# Side-chain substitutions in a nanobody against an actinomycete histidine phosphatase family protein

The target was a histidine phosphatase family protein from Actinomycetes, or possibly one domain of it: MAPTTELVIARHGEAACNVAGIVGGEHGCTGLTDRGHEQVTQLAVRLAAEHAARPFSAFYSTPRLRVVQTAEIIKRALHLPSTIEPDLRGPDHGDADGRPWADVKTAFQGPPQHAPDRPYANGSETWNQYLDRATRALQEWA

The starting binder was a nanobody of 113 residues: DVQLQASGGGSVQAGGSLRLSCVASQNIDDFIFVGWYRQVPGSQRERVALIINELAEYAGSVEGRFTISRDNAKNSIYLQMNNLKPEDSAVYYCRARDFKSYWGQGTQVTVSS

The two are predicted to dock like this:
Amino acid sequence: MAPTTELVIARHGEAACNVAGIVGGEHGCTGLTDRGHEQVTQLAVRLAAEHAARPFSAFYSTPRLRVVQTAEIIKRALHLPSTIEPDLRGPDHGDADGRPWADVKTAFQGPPQHAPDRPYANGSETWNQYLDRATRALQEWA
Amino acid sequence: DVQLQASGGGSVQAGGSLRLSCVASQNIDDFIFVGWYRQVPGSQRERVALIINELAEYAGSVEGRFTISRDNAKNSIYLQMNNLKPEDSAVYYCRARDFKSYWGQGTQVTVSS
Repeated sequence: MAPTTELVIARHGEAACNVAGIVGGEHGCTGLTDRGHEQVTQLAVRLAAEHAARPFSAFYSTPRLRVVQTAEIIKRALHLPSTIEPDLRGPDHGDADGRPWADVKTAFQGPPQHAPDRPYANGSETWNQYLDRATRALQEWA
Repeated sequence: DVQLQASGGGSVQAGGSLRLSCVASQNIDDFIFVGWYRQVPGSQRERVALIINELAEYAGSVEGRFTISRDNAKNSIYLQMNNLKPEDSAVYYCRARDFKSYWGQGTQVTVSS
């Protein structure tokens, strides 16, 4: 039996926290770089052509500033409203938010993925908690 | 072809205010985003403020001091600049973006100490 739903997944444009190596939670995320805006505009142009030929049925985004900015560009180009799906957001970073990733990884002795059942900072999700949350949200659409 | 005409620049003392205007040759709603950039000689243009739909974005150096707005009936984009600092001195360019980028001719802002 052929699948009846097609998902197109796009990453947000380049963000300032990505360039600075800063953990980009609620406080660490300061939004897209100029390059990030250009990346997303080029993507939005391509998606608009696809949408004109074979319309998308729905558009979802998450609440982090870099994603909101990305979604606004795409939403504008497609003239398609978006729905916020919080459960697809990236990990809750707890006390790591706004800190250099290098410092967090040093304290944790590696990236979060290397010990996926331990919080990498006070108040953070574990890597597996994040994956379980996001997987459940995607399964509700399938 | 899209044309943008920027105006409102001038000289002001630090702490002062200026309002920049940019008139487009067509409806602002035709663009993916509109905004203001600035350039000091020898440097790249840097983003100052953008409007995408209802979302206004600002460079950190101007947040809380500058306000971007639009008036679709007048095909116009504005930048209200308050509490100006000498480092805000630059040529300010308006921009409209759809599948290509359109730029105004620039308007000079000079802030003296």

All structures and binding outcomes described here were predicted by computation, and none came from an assay. Residues are numbered sequentially along each chain, without an antibody numbering scheme.

The site was mostly helical, with target D34, H37, E38, T41 and V45 in one stretch and Q69, E72, I73, R76 and A77 in another. The nanobody's CDR1 met target I73, R76 and A77, while CDR2 extended from H37 across Q69 and E72 to R76. CDR3 faced target E38, T41 and V45, and the binder's framework residue R47 formed a salt bridge with target D34.

## Trial 1. I32F and L50Y

Introducing I32F in CDR1 and L50Y in CDR2 decreased predicted affinity sharply. In the starting design, binder I32 packed against target I73, R76 and A77, and binder L50 against target H37. The variant could not be placed reliably, so its contacts were unknown. One or both rings may have been too bulky for these sites. The starting design was kept.

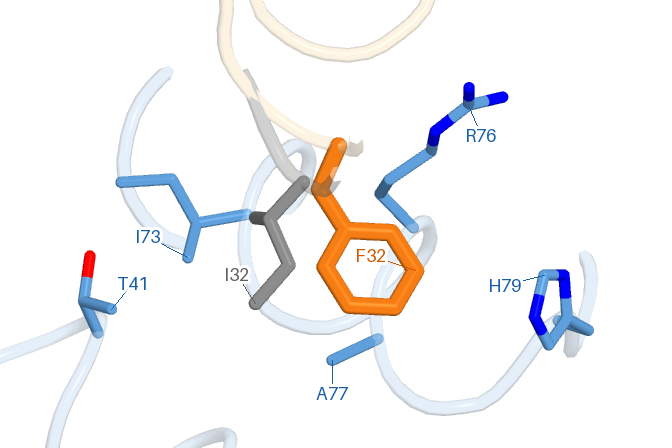
I32F overlaid on the earlier design's pose near target T41, I73, R76, A77 and H79, with the old side chain gray, the new one orange and target residues blue. Only one of the repeated predictions is pictured each time, with dashes for its possible hydrogen bonds; the text follows the consensus of the predictions, so the two can differ.

## Trial 2. F33W and V34M

The CDR1 substitutions F33W and V34M were predicted to be advantageous. Binder F33 had only grazed target T41, whereas W33 hydrogen-bonded to it and packed against target I73. Tryptophan offers a larger ring system and an NH donor that phenylalanine lacks, which plausibly suited this partly polar patch.

Binder position 34 made no consistent contact in either form, while N53 and the backbone of I28 gained hydrogen bonds to target R76. The contacts pointed to W33, but neither substitution was tested alone. Both were carried forward.

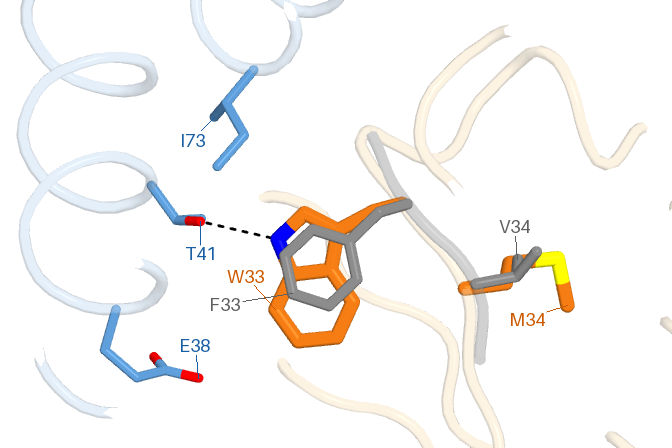
F33W and V34M with target E38, T41 and I73.

## Trial 3. F31P and L55N

Predicted affinity fell far below that of the best design so far with F31P in CDR1 and L55N in CDR2. The backbone of binder F31 had hydrogen-bonded to target R76, and binder L55 had rested against target Q69 and E72. No dependable complex emerged. Proline may have distorted the loop, or the smaller, polar asparagine may have packed poorly.

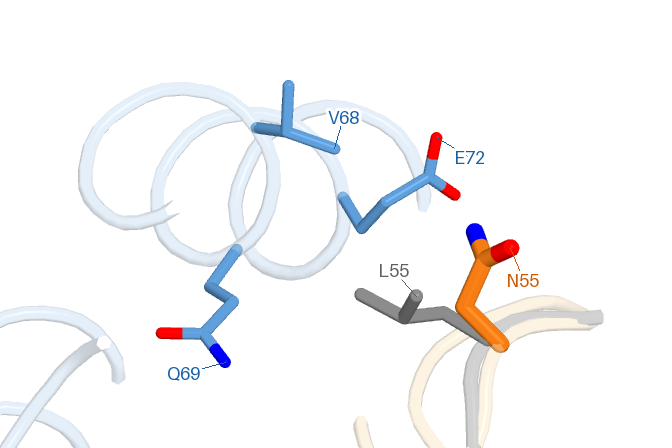
L55N overlaid on the earlier pose, with target V68, Q69 and E72.

## Trial 4. D29R and E57Y

Together, D29R in CDR1 and E57Y in CDR2 were predicted to be severely damaging. Binder D29 had held target R76 through a salt bridge and a backbone hydrogen bond. Binder E57 had hydrogen-bonded to target H37 and packed against H37 and Q69. The variant's placement was uncertain, but arginine could have repelled target R76, and tyrosine could have crowded the space beside H37.

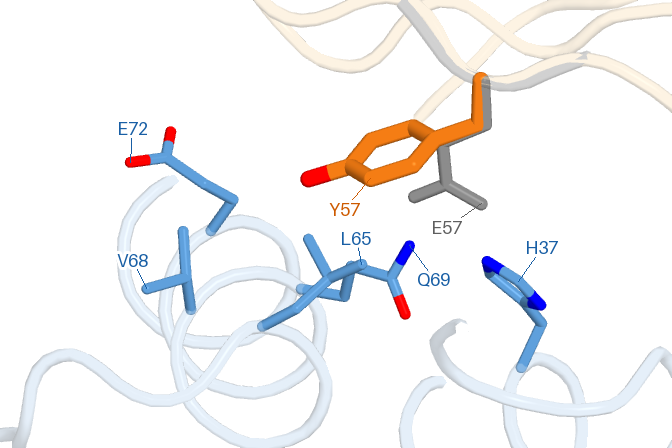
E57Y overlaid on the earlier pose, with target H37, L65, V68, Q69 and E72.

## Trial 5. D29S and I52E

A large decrease in predicted affinity followed D29S in CDR1 and I52E in CDR2. Binder I52 had lain against target E72 and I73, so glutamate there would have brought a negative charge beside an acid and a hydrophobic side chain. Serine, meanwhile, could not preserve the salt bridge to target R76. Without a trustworthy pose, both explanations remained inferences.

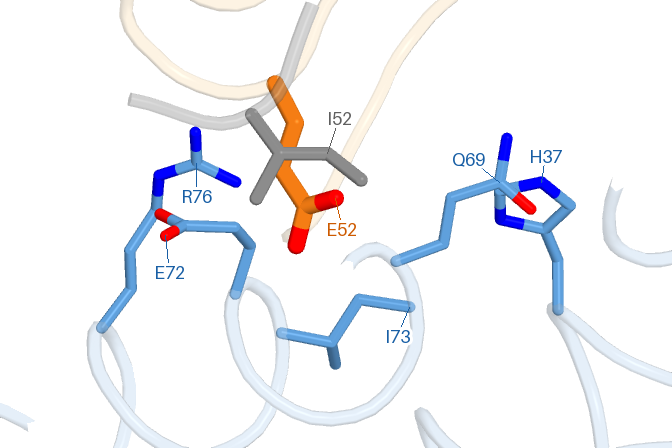
I52E with target H37, Q69, E72, I73 and R76.

## Trial 6. A56L and F99I

With A56L in CDR2 and F99I in CDR3, predicted affinity increased. Binder I99 packed against target V45 as phenylalanine had, and position 56 had no stable target contact before or after. Binder R47 lost its packing against target D34. These contacts did not explain the gain. The variant became the best design so far.

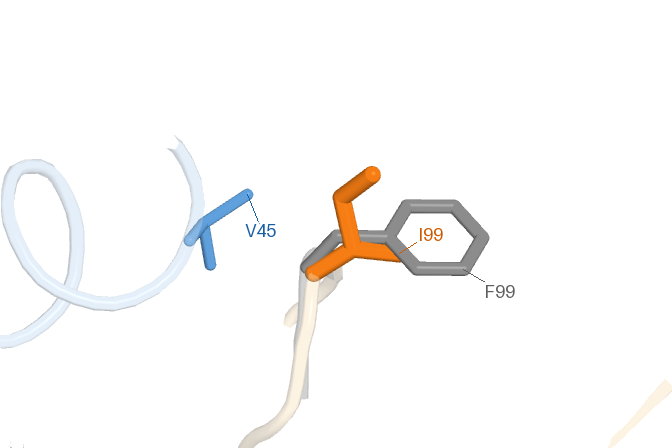
F99I with target V45.

## Trial 7. N53K and I99V

The pairing of N53K in CDR2 with I99V in CDR3 was predicted to be damaging. Binder N53 had hydrogen-bonded to target R76 and to both the backbone and side chain of E72, whereas lysine kept only the packing against R76. The shorter V99 scarcely reached target V45. Elsewhere, binder I32 lost its packing with target R76, while binder R47 regained packing with target D34. The lost hydrogen bonds were a plausible cause, though not an isolated one.

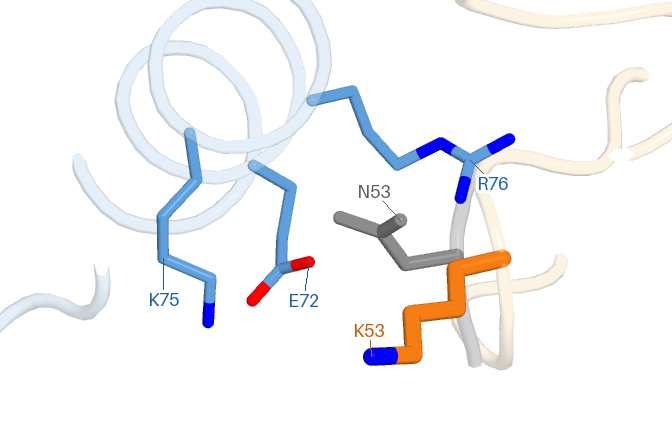
N53K with target E72, K75 and R76.

## Trial 8. I52L and L55M

The CDR2 substitutions I52L and L55M decreased predicted affinity. Binder L52 still lay against target E72 and I73, while M55 kept target E72 but exchanged Q69 for V68. Binder E57 stopped packing against target H37, although binder R47 gained packing with target D34. Since both replacements were hydrophobic, side-chain shape probably mattered.

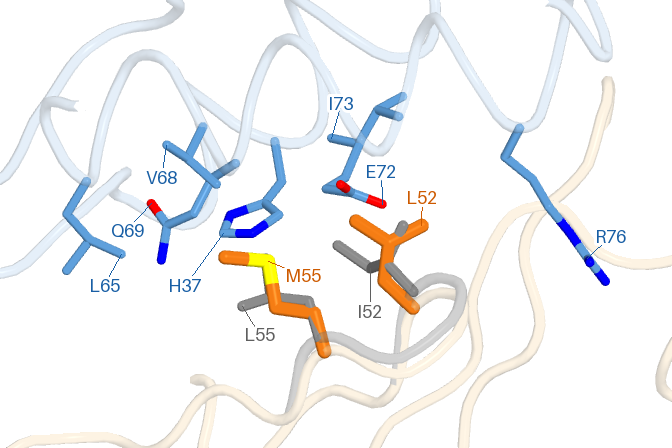
L55M and I52L with target H37, L65, V68, Q69, E72, I73 and R76.

## Trial 9. D29E and F31W

When CDR1 received D29E and F31W, predicted affinity decreased steeply. Both binder positions had made backbone hydrogen bonds to target R76, and D29 had added a salt bridge. No reliable arrangement was found for the variant. Either larger side chain might have displaced the loop from that arginine.

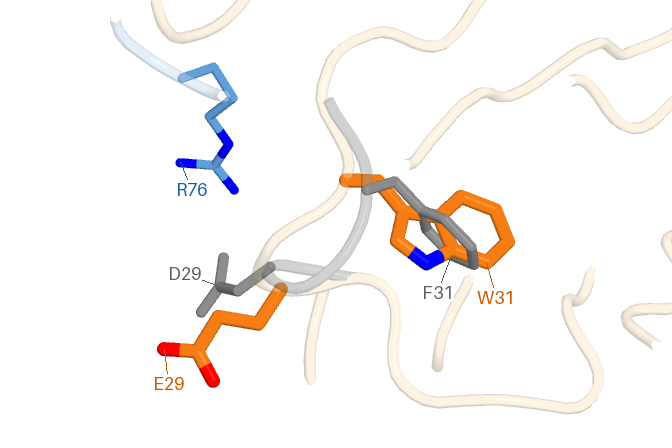
D29E and F31W with target R76.

## Trial 10. D29E and I99A

Combining D29E in CDR1 with I99A in CDR3 increased predicted affinity. Binder E29 kept the backbone hydrogen bond to target R76 but lost the salt bridge, and A99 still packed against target V45. The contacts offered no clear reason for the improvement. They did suggest that the salt bridge was dispensable, and the outcome made F31W the likelier source of trouble in trial 9. Both substitutions entered the best design so far.

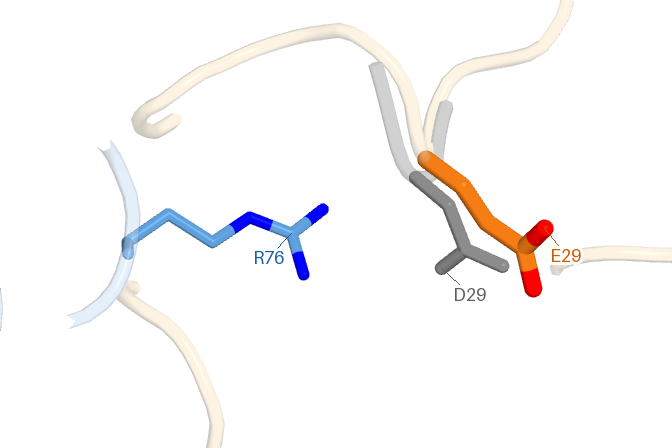
D29E with target R76.

## Trial 11. L50D and I52M

In CDR2, L50D and I52M were predicted to be highly damaging. Binder L50 had covered target H37, and binder I52 had contacted target E72 and I73. The new complex was too uncertain to interpret. Aspartate may have sacrificed packing while partly burying a charge, and flexible methionine may have fitted less well than isoleucine.

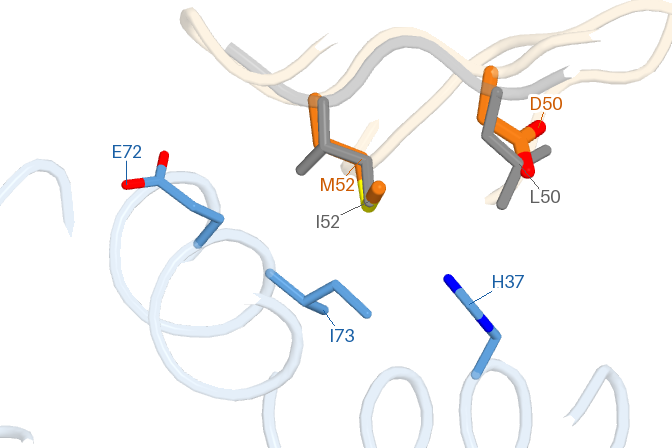
I52M and L50D with target H37, E72 and I73.

## Trial 12. W33Y and E57W

W33Y in CDR1 and E57W in CDR2 brought a large decrease in predicted affinity. Binder W33 had engaged target T41 and I73, while binder E57 by now hydrogen-bonded to both target H37 and Q69. The variant had no credible pose. Tyrosine may have misplaced the donor for target T41, and, as in trial 4, an aromatic ring may have been a poor replacement for the binder's glutamate.

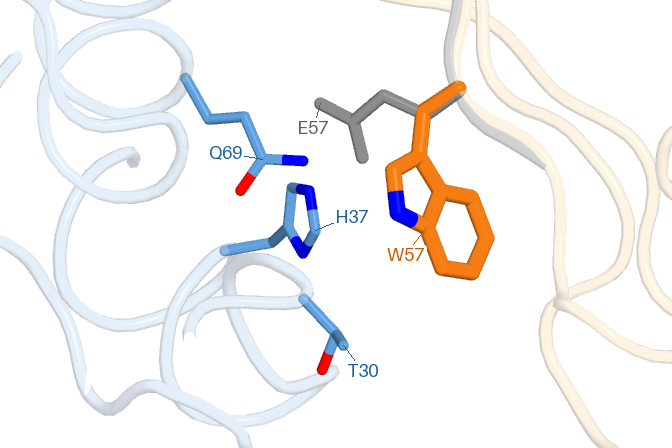
E57W overlaid on the earlier pose, with target T30, H37 and Q69.

## Trial 13. L50F and D98T

L50F in CDR2, made alongside D98T in CDR3, was predicted to be damaging. Binder F50 maintained packing against target H37, and T98, like the aspartate before it, only brushed target T41 and V45. Binder I32, however, lost its packing against target I73. A small shift across the interface may have been responsible, since the local contacts explained little.

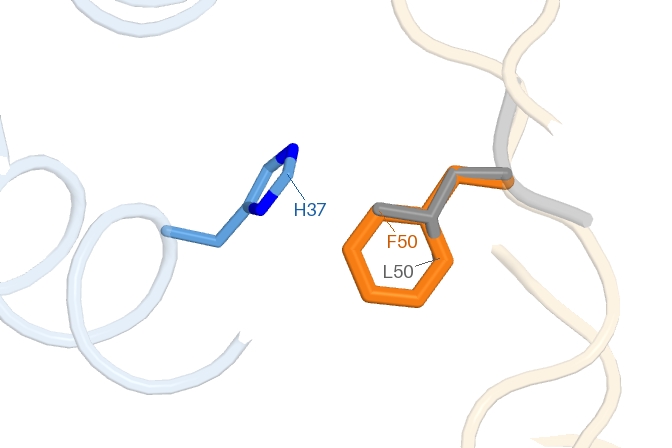
L50F with target H37.

## Trial 14. N53D and A99F

After N53D in CDR2 and A99F in CDR3, predicted affinity decreased greatly. Binder D53 formed salt bridges with target K75 and R76 and still packed against R76, but it lost the hydrogen bonds to target E72 and placed a like charge beside it. Binder F99 contacted target V45, as alanine had. Repulsion, loss of the amide donor or renewed bulk at position 99 may have outweighed the new salt bridges.

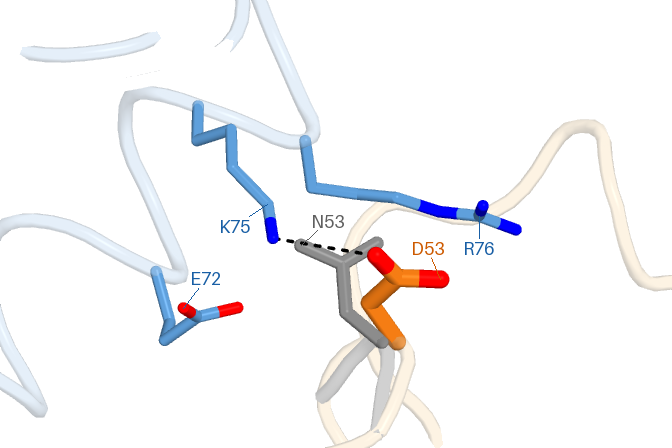
N53D with target E72, K75 and R76.

## Trial 15. D30Y and R97L

The variant carrying D30Y in CDR1 and R97L in CDR3 showed decreased predicted affinity. Binder L97 preserved packing against target T41 but gave up the salt bridge to E38, a likely cost. Binder Y30 lost the aspartate's marginal contact with target R76, and binder N53 lost its hydrogen bond to the backbone of target E72. New contacts from binder W33 to target H37 and from binder Y37 to target D34 apparently did not compensate.

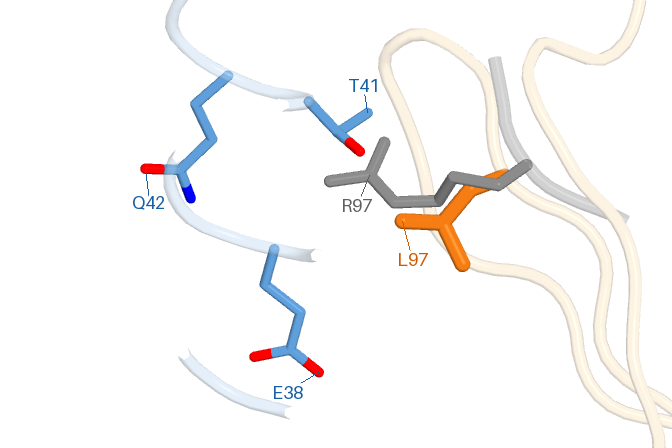
R97L with target E38, T41 and Q42.

## Trial 16. N53D and L55Y

The CDR2 pair N53D and L55Y was predicted to be tolerated, leaving modelled affinity about unchanged. Binder D53 retained only packing against target R76, while Y55 added target V68 to the existing contacts with Q69 and E72. Binder R47 and I52 gained packing against target H37 and R76, respectively, and binder I32 lost it against target I73. Broader packing may have offset the missing hydrogen bonds, so N53D alone could not safely be blamed for trial 14. The pair was not adopted.

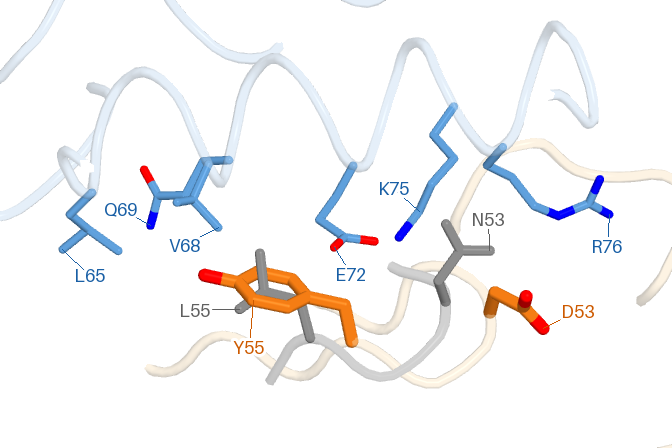
L55Y and N53D with target L65, V68, Q69, E72, K75 and R76.

## The resulting design and the target's preferences

The best design overall came from trial 10: DVQLQASGGGSVQAGGSLRLSCVASQNIEDFIWMGWYRQVPGSQRERVALIINELLEYAGSVEGRFTISRDNAKNSIYLQMNNLKPEDSAVYYCRARDAKSYWGQGTQVTVSS

It differed from the start by D29E, F33W, V34M, A56L and F99A. Its predicted affinity was far higher, and its interface was modelled with confidence.

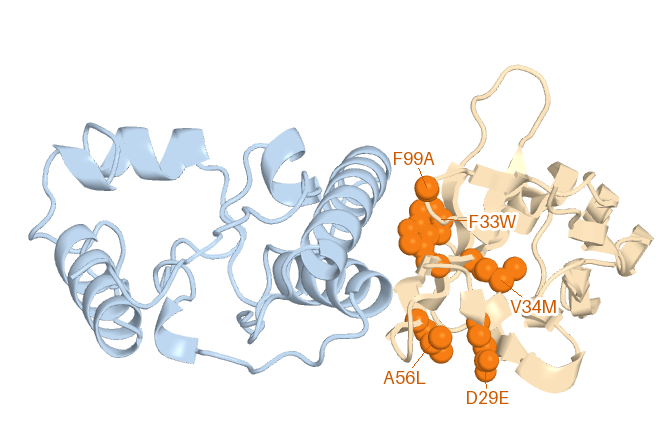
The final complex, with the target pale blue, the binder pale orange and side chains differing from the start as orange spheres.

The predictions favored a CDR1 whose backbone at positions 29 and 31 hydrogen-bonded to target R76, with isoleucine at 32 and tryptophan at 33 covering target I73 and the tryptophan also bonding to T41. In CDR2, they favored aliphatic packing from binder L50, I52 and L55, a neutral amide at 53 beside target E72, and glutamate at 57 beside target H37 and Q69. Tyrosine at 55 with aspartate at 53 was a comparable alternative. Binder arginines at 47, 95 and 97 complemented target D34 and E38, and alanine at 99 sufficed against target V45.

The predictions disfavored variants with proline or tryptophan at binder position 31, aromatic rings at 32, 50 or 57, acids at 50 or 52, lysine at 53, or leucine in place of R97. Because every trial paired two substitutions, these preferences for individual positions remained inferences.